Designing a minibinder for 2-C-methyl-D-erythritol 2,4-cyclodiphosphate synthase

The target, from Bifidobacterium longum subsp. infantis, has this sequence: MGAAGVLIGQGFDAHRFAPAGSGRELWIAGLYWPVPDSCSEADAARYEGIEGDSDGDVAAHALIDALLAAARLGDIGSLFGVGADAHGAGRHGIDMLQEVVAHLASNGYTPASASVAIIGNRPKIGTRRAEAEAALSAAVGCPVSVTATTTDHMGFTGRGEGIAAIANALVEKI

The starting binder has this sequence: SRREDEERLDELAAKFGSDRPAVQLVYIMNPEPTDEEIEAAAEALRAEGHDEADIEEFAALLRRQRDRR

Predicted structure:
Amino acid sequence: MGAAGVLIGQGFDAHRFAPAGSGRELWIAGLYWPVPDSCSEADAARYEGIEGDSDGDVAAHALIDALLAAARLGDIGSLFGVGADAHGAGRHGIDMLQEVVAHLASNGYTPASASVAIIGNRPKIGTRRAEAEAALSAAVGCPVSVTATTTDHMGFTGRGEGIAAIANALVEKI
Amino acid sequence: SRREDEERLDELAAKFGSDRPAVQLVYIMNPEPTDEEIEAAAEALRAEGHDEADIEEFAALLRRQRDRR
Repeated sequence: MGAAGVLIGQGFDAHRFAPAGSGRELWIAGLYWPVPDSCSEADAARYEGIEGDSDGDVAAHALIDALLAAARLGDIGSLFGVGADAHGAGRHGIDMLQEVVAHLASNGYTPASASVAIIGNRPKIGTRRAEAEAALSAAVGCPVSVTATTTDHMGFTGRGEGIAAIANALVEKI
Repeated sequence: SRREDEERLDELAAKFGSDRPAVQLVYIMNPEPTDEEIEAAAEALRAEGHDEADIEEFAALLRRQRDRR
């Protein structure tokens, strides 16, 4: 058992943005980022969501993996499956997060604290940081801090190909 | 500094409203806005009655961030 009866886990997730015209909703950090009603087709491409079987919310996915790793209960793939027919297909990451927390509880664990860092050029998470922290904290049942940064035009995140997240979580055994 | 500019941009974006298309298309969803996009956003924010000093600061910070190497 870890110090003071807590266990730590880390999660990482990265996905590419969907091709322009795919019509995928952008969900990241537990929040929906809507396309404006009067948006041109060219401008709408800037709102294109993240590829994935689920909604592609890398922050939620990284948190899921961090929680599961801390409790030694596997990872998102082992719990939700992969592919179009998987349990996670078509779901929002924040709903999957809530399911993970219930899974932890049934195995004798409760989240104590978590953080997630989001790496990508868009959306600017900082403009809705308090809202993201509130949504993710409510879903996890403990304080979740959110930070965001870019990679200064380097790599797949800097080229705008995709978005990534790193999360850490502490859990306690009940 | 870059961090200070980002924090101020986030603050101004929130003050104007992060759900505003003018803010989203020039900043939140767009890491490299053109001068035309910046001016269009500034005009939209003026039409909505936002403070001119805030709008000018936002535009200047967007240009500085875009032009930084």

All structures and binding effects described here are computed predictions, not measurements.

What do Q24V, L25V and P31D do to the starting binder? In its second helix, Gln24 hydrogen-bonds to target Tyr47 and Leu25 lies against target Asp43 and Tyr47, while Pro31, in the following loop, touches target Asn121. Predicted affinity increases, and this mutant becomes the incumbent, the design to beat. Both valines rest on target Pro36, Asp31 hydrogen-bonds to Asn121, and binder Ser18 reaches target Arg128. The nonpolar packing, the new bond or both may contribute.

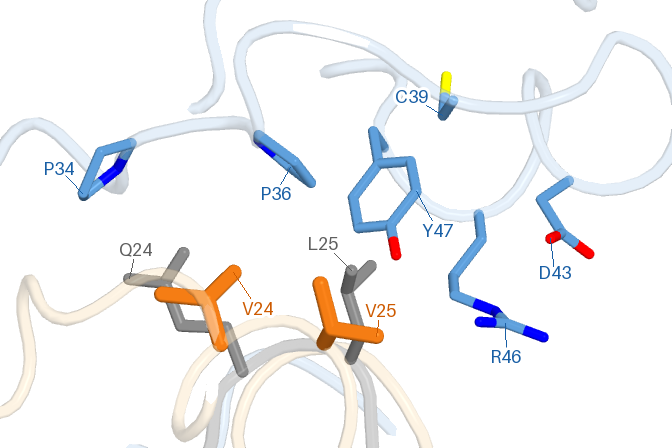
L25V and Q24V near target Pro36, Asp43 and Tyr47, with old side chains gray, new ones orange and target residues blue. In every panel, a dashed line is a polar contact in that particular model; some don't hold up in repeat predictions, and the text doesn't count them.

How does the incumbent respond to S18F, M29I and R69Q? Ser18 touches target Arg128, Met29 lies among target Leu26, Arg46, Tyr47, Arg122 and Pro123, and Arg69 hydrogen-bonds to target His153. Predicted affinity decreases sharply. Phe18 meets target Thr127, which binder Asp10 and Ala13 leave, and Gln69 only grazes His153. Ile29 touches just target Val35 and Tyr47, suggesting that a shorter, branched side chain lacks methionine's reach.

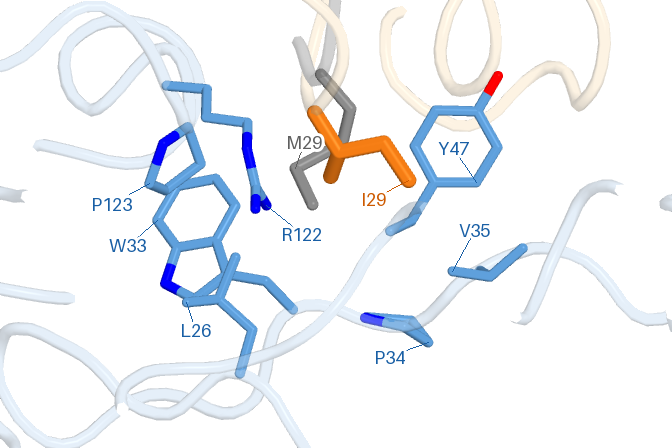
M29I with target Leu26, Val35, Tyr47 and Pro123.

What happens with D10E and Y27R? Asp10, in the first helix, sits against target Gly126 and Thr127, and Tyr27 against target Lys124 and Thr127. The pair is predicted to destabilize the complex greatly, and no reliable binding position emerges. Arginine may be unwelcome beside the positive Lys124, or the longer glutamate may not fit.

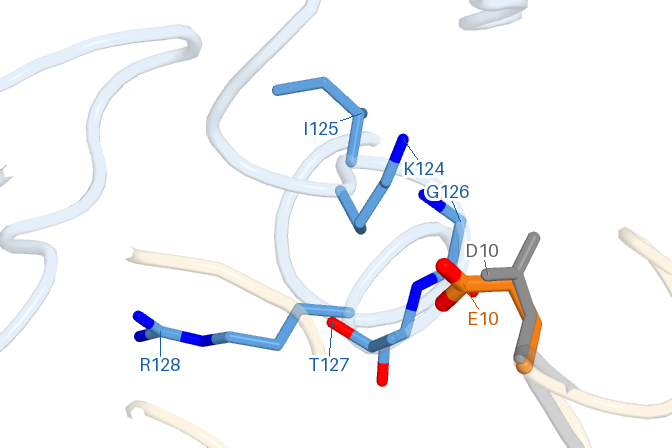
D10E, overlaid on the incumbent's pose, near target Gly126 and Thr127.

What about D19S, V24Y and Y27G? Asp19 brushes target Pro34, Val24 rests on target Pro36, and Tyr27 covers target Lys124 and Thr127. A steep decrease in predicted affinity follows, with the binder's placement uncertain. Glycine removes the ring's packing surface and tends to loosen helices, though the added bulk at 24 could also matter.

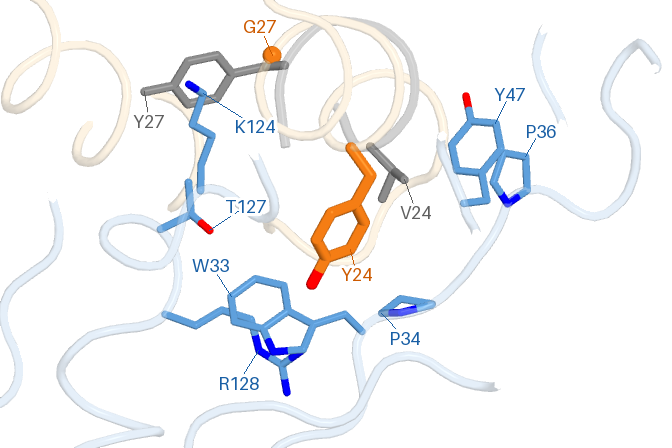
V24Y and Y27G, overlaid on the incumbent's pose, near target Pro36, Lys124 and Thr127.

How do three leucines, V24L, E32L and E37L, fare? Val24 contacts target Pro36, and Glu32 skims target His153. Glu37, in the third helix, forms a salt bridge with target Arg46 but also lies near the like-charged target Asp43. They are predicted to destabilize the complex severely, leaving no trustworthy model of it. Leucine cannot keep the salt bridge, which is one possible cause.

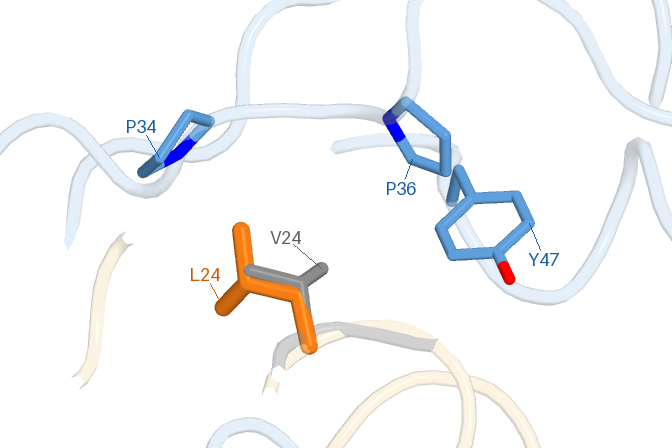
V24L, overlaid on the incumbent's pose, near target Pro34, Pro36 and Tyr47.

What follows from the loop mutations S18W and D31N? Ser18 touches target Arg128, and Asp31 hydrogen-bonds to target Asn121. Predicted affinity decreases markedly, and the binder finds no convincing position. Tryptophan may be too large, or the loop may need the negative charge that asparagine lacks.

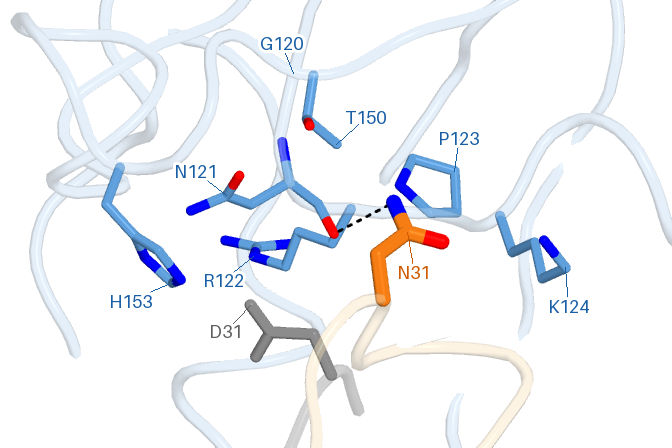
D31N with target Asn121, Lys124 and His153.

Where do R20N, Q65E and R69F lead? Arg20 and Gln65 have no lasting target contact, while the terminal Arg69 hydrogen-bonds to target His153. The trio is predicted to stabilize the complex and passes into the new incumbent. Phe69 lies against target Asp152 and His153, and binder Glu32 also settles on His153. Since Asn20 and Glu65 make no steady contact, the flat ring is the likeliest contributor, although the binder's more negative charge could help.

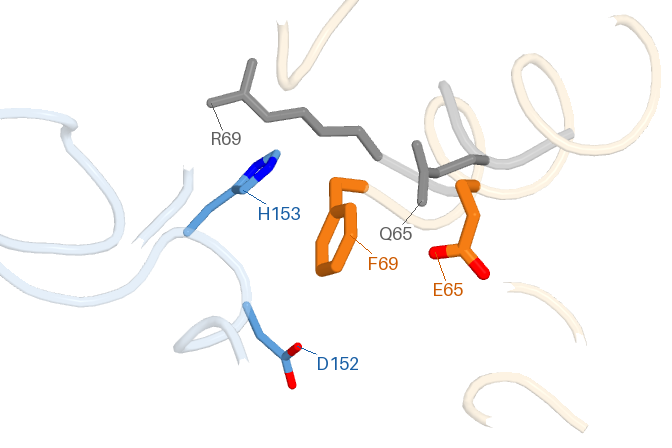
R69F and Q65E with target Asp152 and His153.

What is the effect of V25I and N30V? Val25 now lightly touches target Pro36, Arg46 and Tyr47, and Asn30 lies against Arg46. There is a large decrease in predicted affinity. Ile25 makes only glancing contacts, Val30 stays on Arg46, and both Val30 and binder Tyr27 gain backbone hydrogen bonds with target Lys124. These contacts do not explain the decrease.

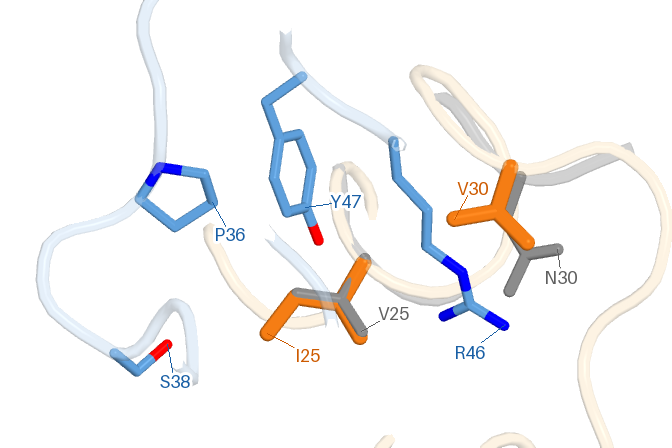
V25I and N30V near target Pro36, Arg46 and Tyr47.

What comes of M29V, N30Y and D31Q? Met29 contacts target Leu26, Arg46, Tyr47 and Pro123, and Asn30 touches Arg46. Asp31, still against target Asn121, now has a salt bridge with target Lys124 and a hydrogen bond to target His153. The mutations are predicted to destabilize the complex strongly, and its arrangement becomes uncertain. Losing methionine's length and aspartate's charge could each be costly, as could the bulk of tyrosine.

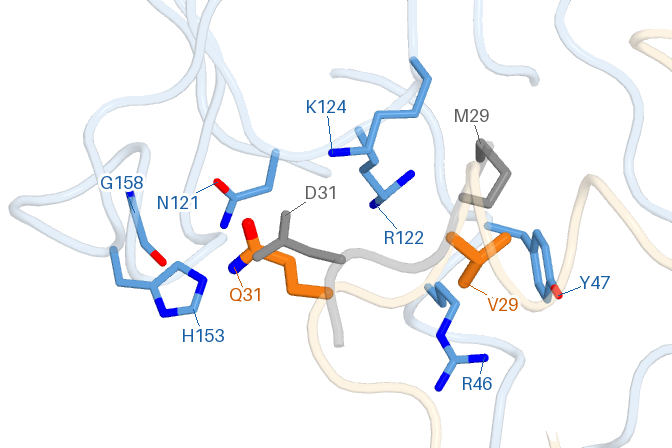
D31Q and M29V, overlaid on the incumbent's pose, near target Tyr47, Asn121, Lys124 and His153.

How does a mutant with R2G, V25P and M29L compare? Arg2 forms a salt bridge with target Asp152, Val25 brushes target Pro36, Arg46 and Tyr47, and Met29 extends to target Leu26, Arg46, Tyr47 and Pro123. Its predicted affinity decreases substantially. Gly2 has no steady contact, though binder Arg68 takes over the salt bridge. Pro25 meets target Cys39, Leu29 trades Leu26 and Arg46 for target Val35, and binder Ile28 leaves Pro123. Proline may distort the helix, and leucine may fit less well than methionine.

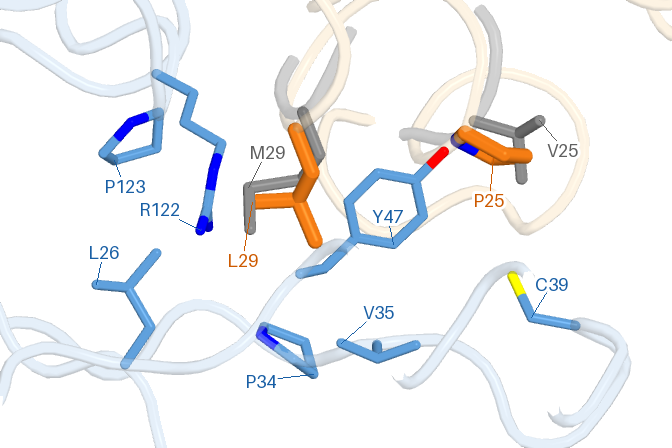
M29L and V25P near target Leu26, Val35, Cys39 and Tyr47.

What do V25I, I28W and F69L bring? Val25 skims target Pro36, Arg46 and Tyr47, and Phe69 covers target Asp152 and His153. Ile28 nestles among target Trp33, Pro123 and Thr127, its backbone hydrogen-bonded to that of target Lys124. Predicted affinity decreases heavily, with no dependable bound structure. Tryptophan may overfill the space at 28, but Ile25 has already appeared in another losing mutant.

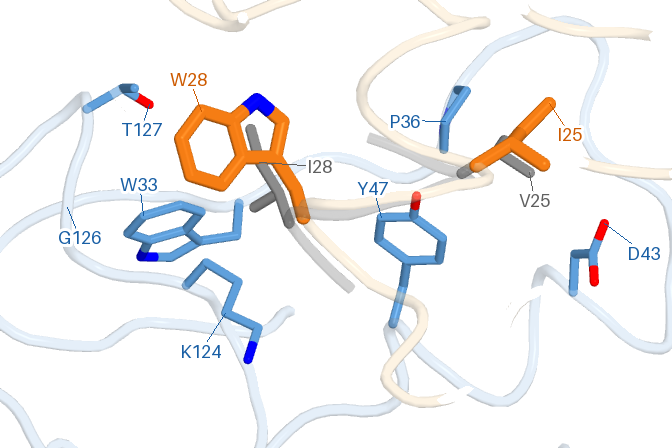
I28W and V25I near target Trp33, Pro36, Tyr47 and Lys124.

What changes with R2Q, A14M and E32A? Arg2 pairs with target Asp152, Ala14 grazes target Thr127, and Glu32 lies on target His153. This set is predicted to destabilize the complex considerably, and the binder shifts. Gln2 and binder Glu6 hydrogen-bond to target Thr150, Met14 presses on Thr127, and Ala32 loses its contact. Binder Tyr27 leaves Thr127 and Ile28 leaves target Trp33, so the new bonds apparently cannot make up for the lost packing and salt bridge.

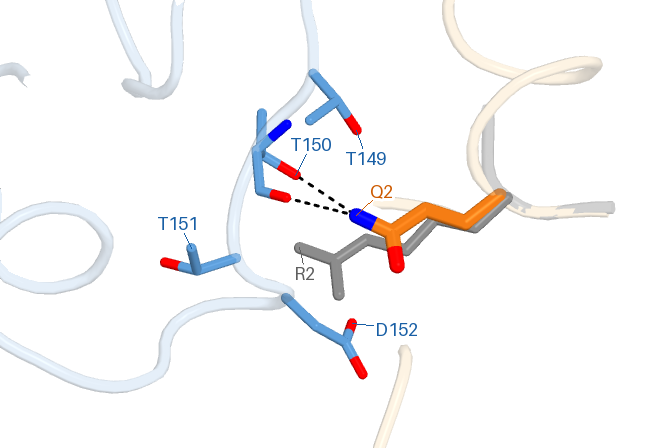
R2Q near target Thr150 and Asp152, with the old binder overlaid on the new pose.

What results from Y27F and F69N? Tyr27 rests on target Lys124 and Thr127, and Phe69 on target Asp152 and His153. Predicted affinity decreases. Phe27 keeps the same partners, whereas Asn69 retains only His153. This points toward the lost ring at 69, without ruling out a role for the tyrosine hydroxyl.

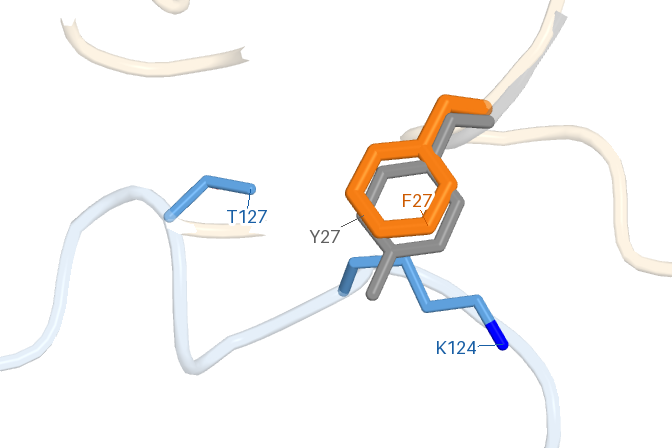
Y27F with target Lys124 and Thr127.

How do S18F, I28V and H50Y play out? Ser18 touches target Arg128, Ile28 contacts target Trp33, Pro123 and Thr127, and His50 has no steady target partner. The decrease in predicted affinity is large. Val28 keeps the backbone bond to target Lys124 but loses Pro123, binder Asp31 loses its bond to target His153, and Tyr50 gains no contact. As in the earlier S18F mutant, Phe18 meets Thr127 while binder Asp10 leaves it, suggesting that the ring displaces the first helix.

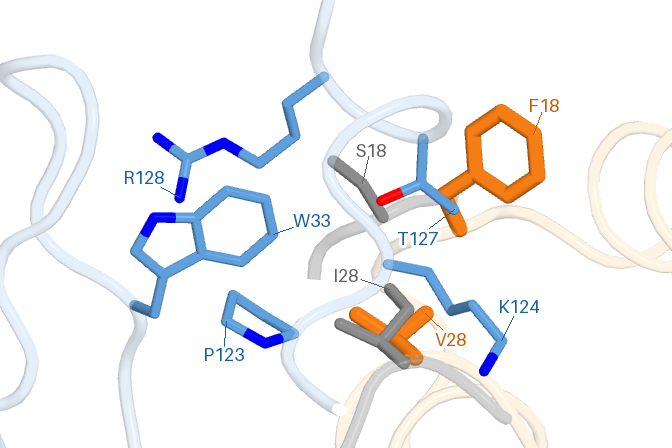
I28V and S18F near target Trp33, Pro123, Thr127 and Arg128.

What happens under E7D and P21I? Glu7, in the first helix, has no lasting target contact, and Pro21, early in the second, touches target Pro36. Predicted affinity increases, and both mutations are carried forward. Asp7 also has no steady partner, while Ile21 stays on Pro36 and binder Val24 leaves it. Isoleucine may cover that ring better, though the contacts alone do not establish why the pair helps.

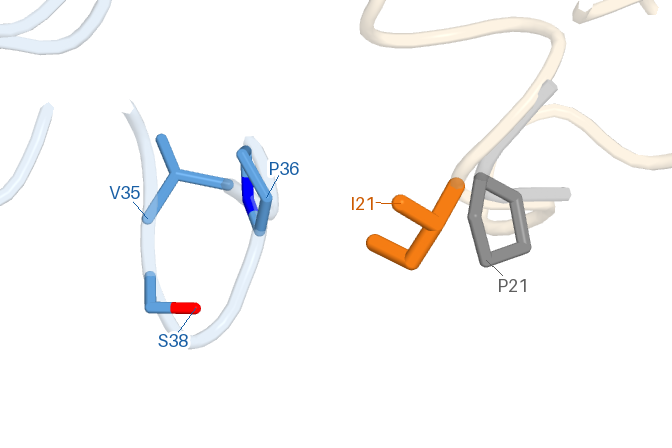
P21I with target Val35, Pro36 and Ser38.

How does the incumbent take I28V, N30Y and E32Y? Ile28 sits among target Trp33, Pro123 and Thr127, Asn30 touches target Arg46, and Glu32 touches target His153. The combination is predicted to destabilize the complex greatly, and no credible binding position remains. Valine may underfill its site, while two tyrosines may crowd the loop.

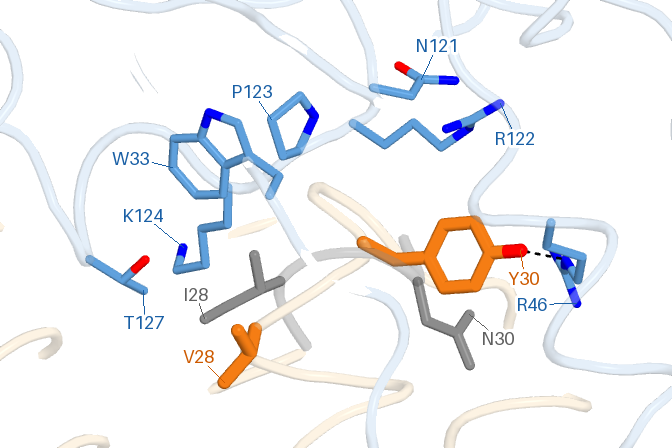
I28V and N30Y, overlaid on the incumbent's pose, near target Trp33, Arg46 and Pro123.

The best design overall carries E7D, R20N, P21I, Q24V, L25V, P31D, Q65E and R69F. Its interface is modelled with confidence, and its predicted affinity is far above that of the starting binder.

Its sequence is: SRREDEDRLDELAAKFGSDNIAVVVVYIMNDEPTDEEIEAAAEALRAEGHDEADIEEFAALLRRERDRF

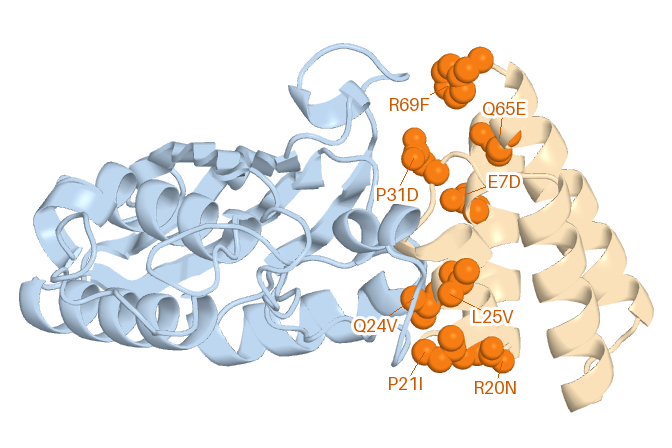
The final complex, with the target pale blue, the binder pale orange and side chains that differ from the start as orange spheres.

Because mutations always came in groups, each positional preference is an inference. The predictions favor a second helix with an aromatic ring at 27 against target Lys124 and Thr127, isoleucine at 28 among target Trp33, Pro123 and Thr127, and a long, flexible methionine at 29 reaching target Leu26, Tyr47 and Pro123. Branched nonpolar side chains, binder Ile21 and Val25, suit target Pro36.

Around this core, the predictions favor binder Asp31 bonding to target Asn121 and His153, Asn30 and Glu37 beside target Arg46, Glu32 on His153, and Arg2 and the aromatic Phe69 at target Asp152. Short side chains at binder 10 and 18 appear to suit target Gly126 to Arg128. They argue against large rings at binder 18, 24, 28 and 30, shorter side chains at 28 and 29, proline at 25 or glycine at 27, and removing the charges at 2, 31, 32 and 37.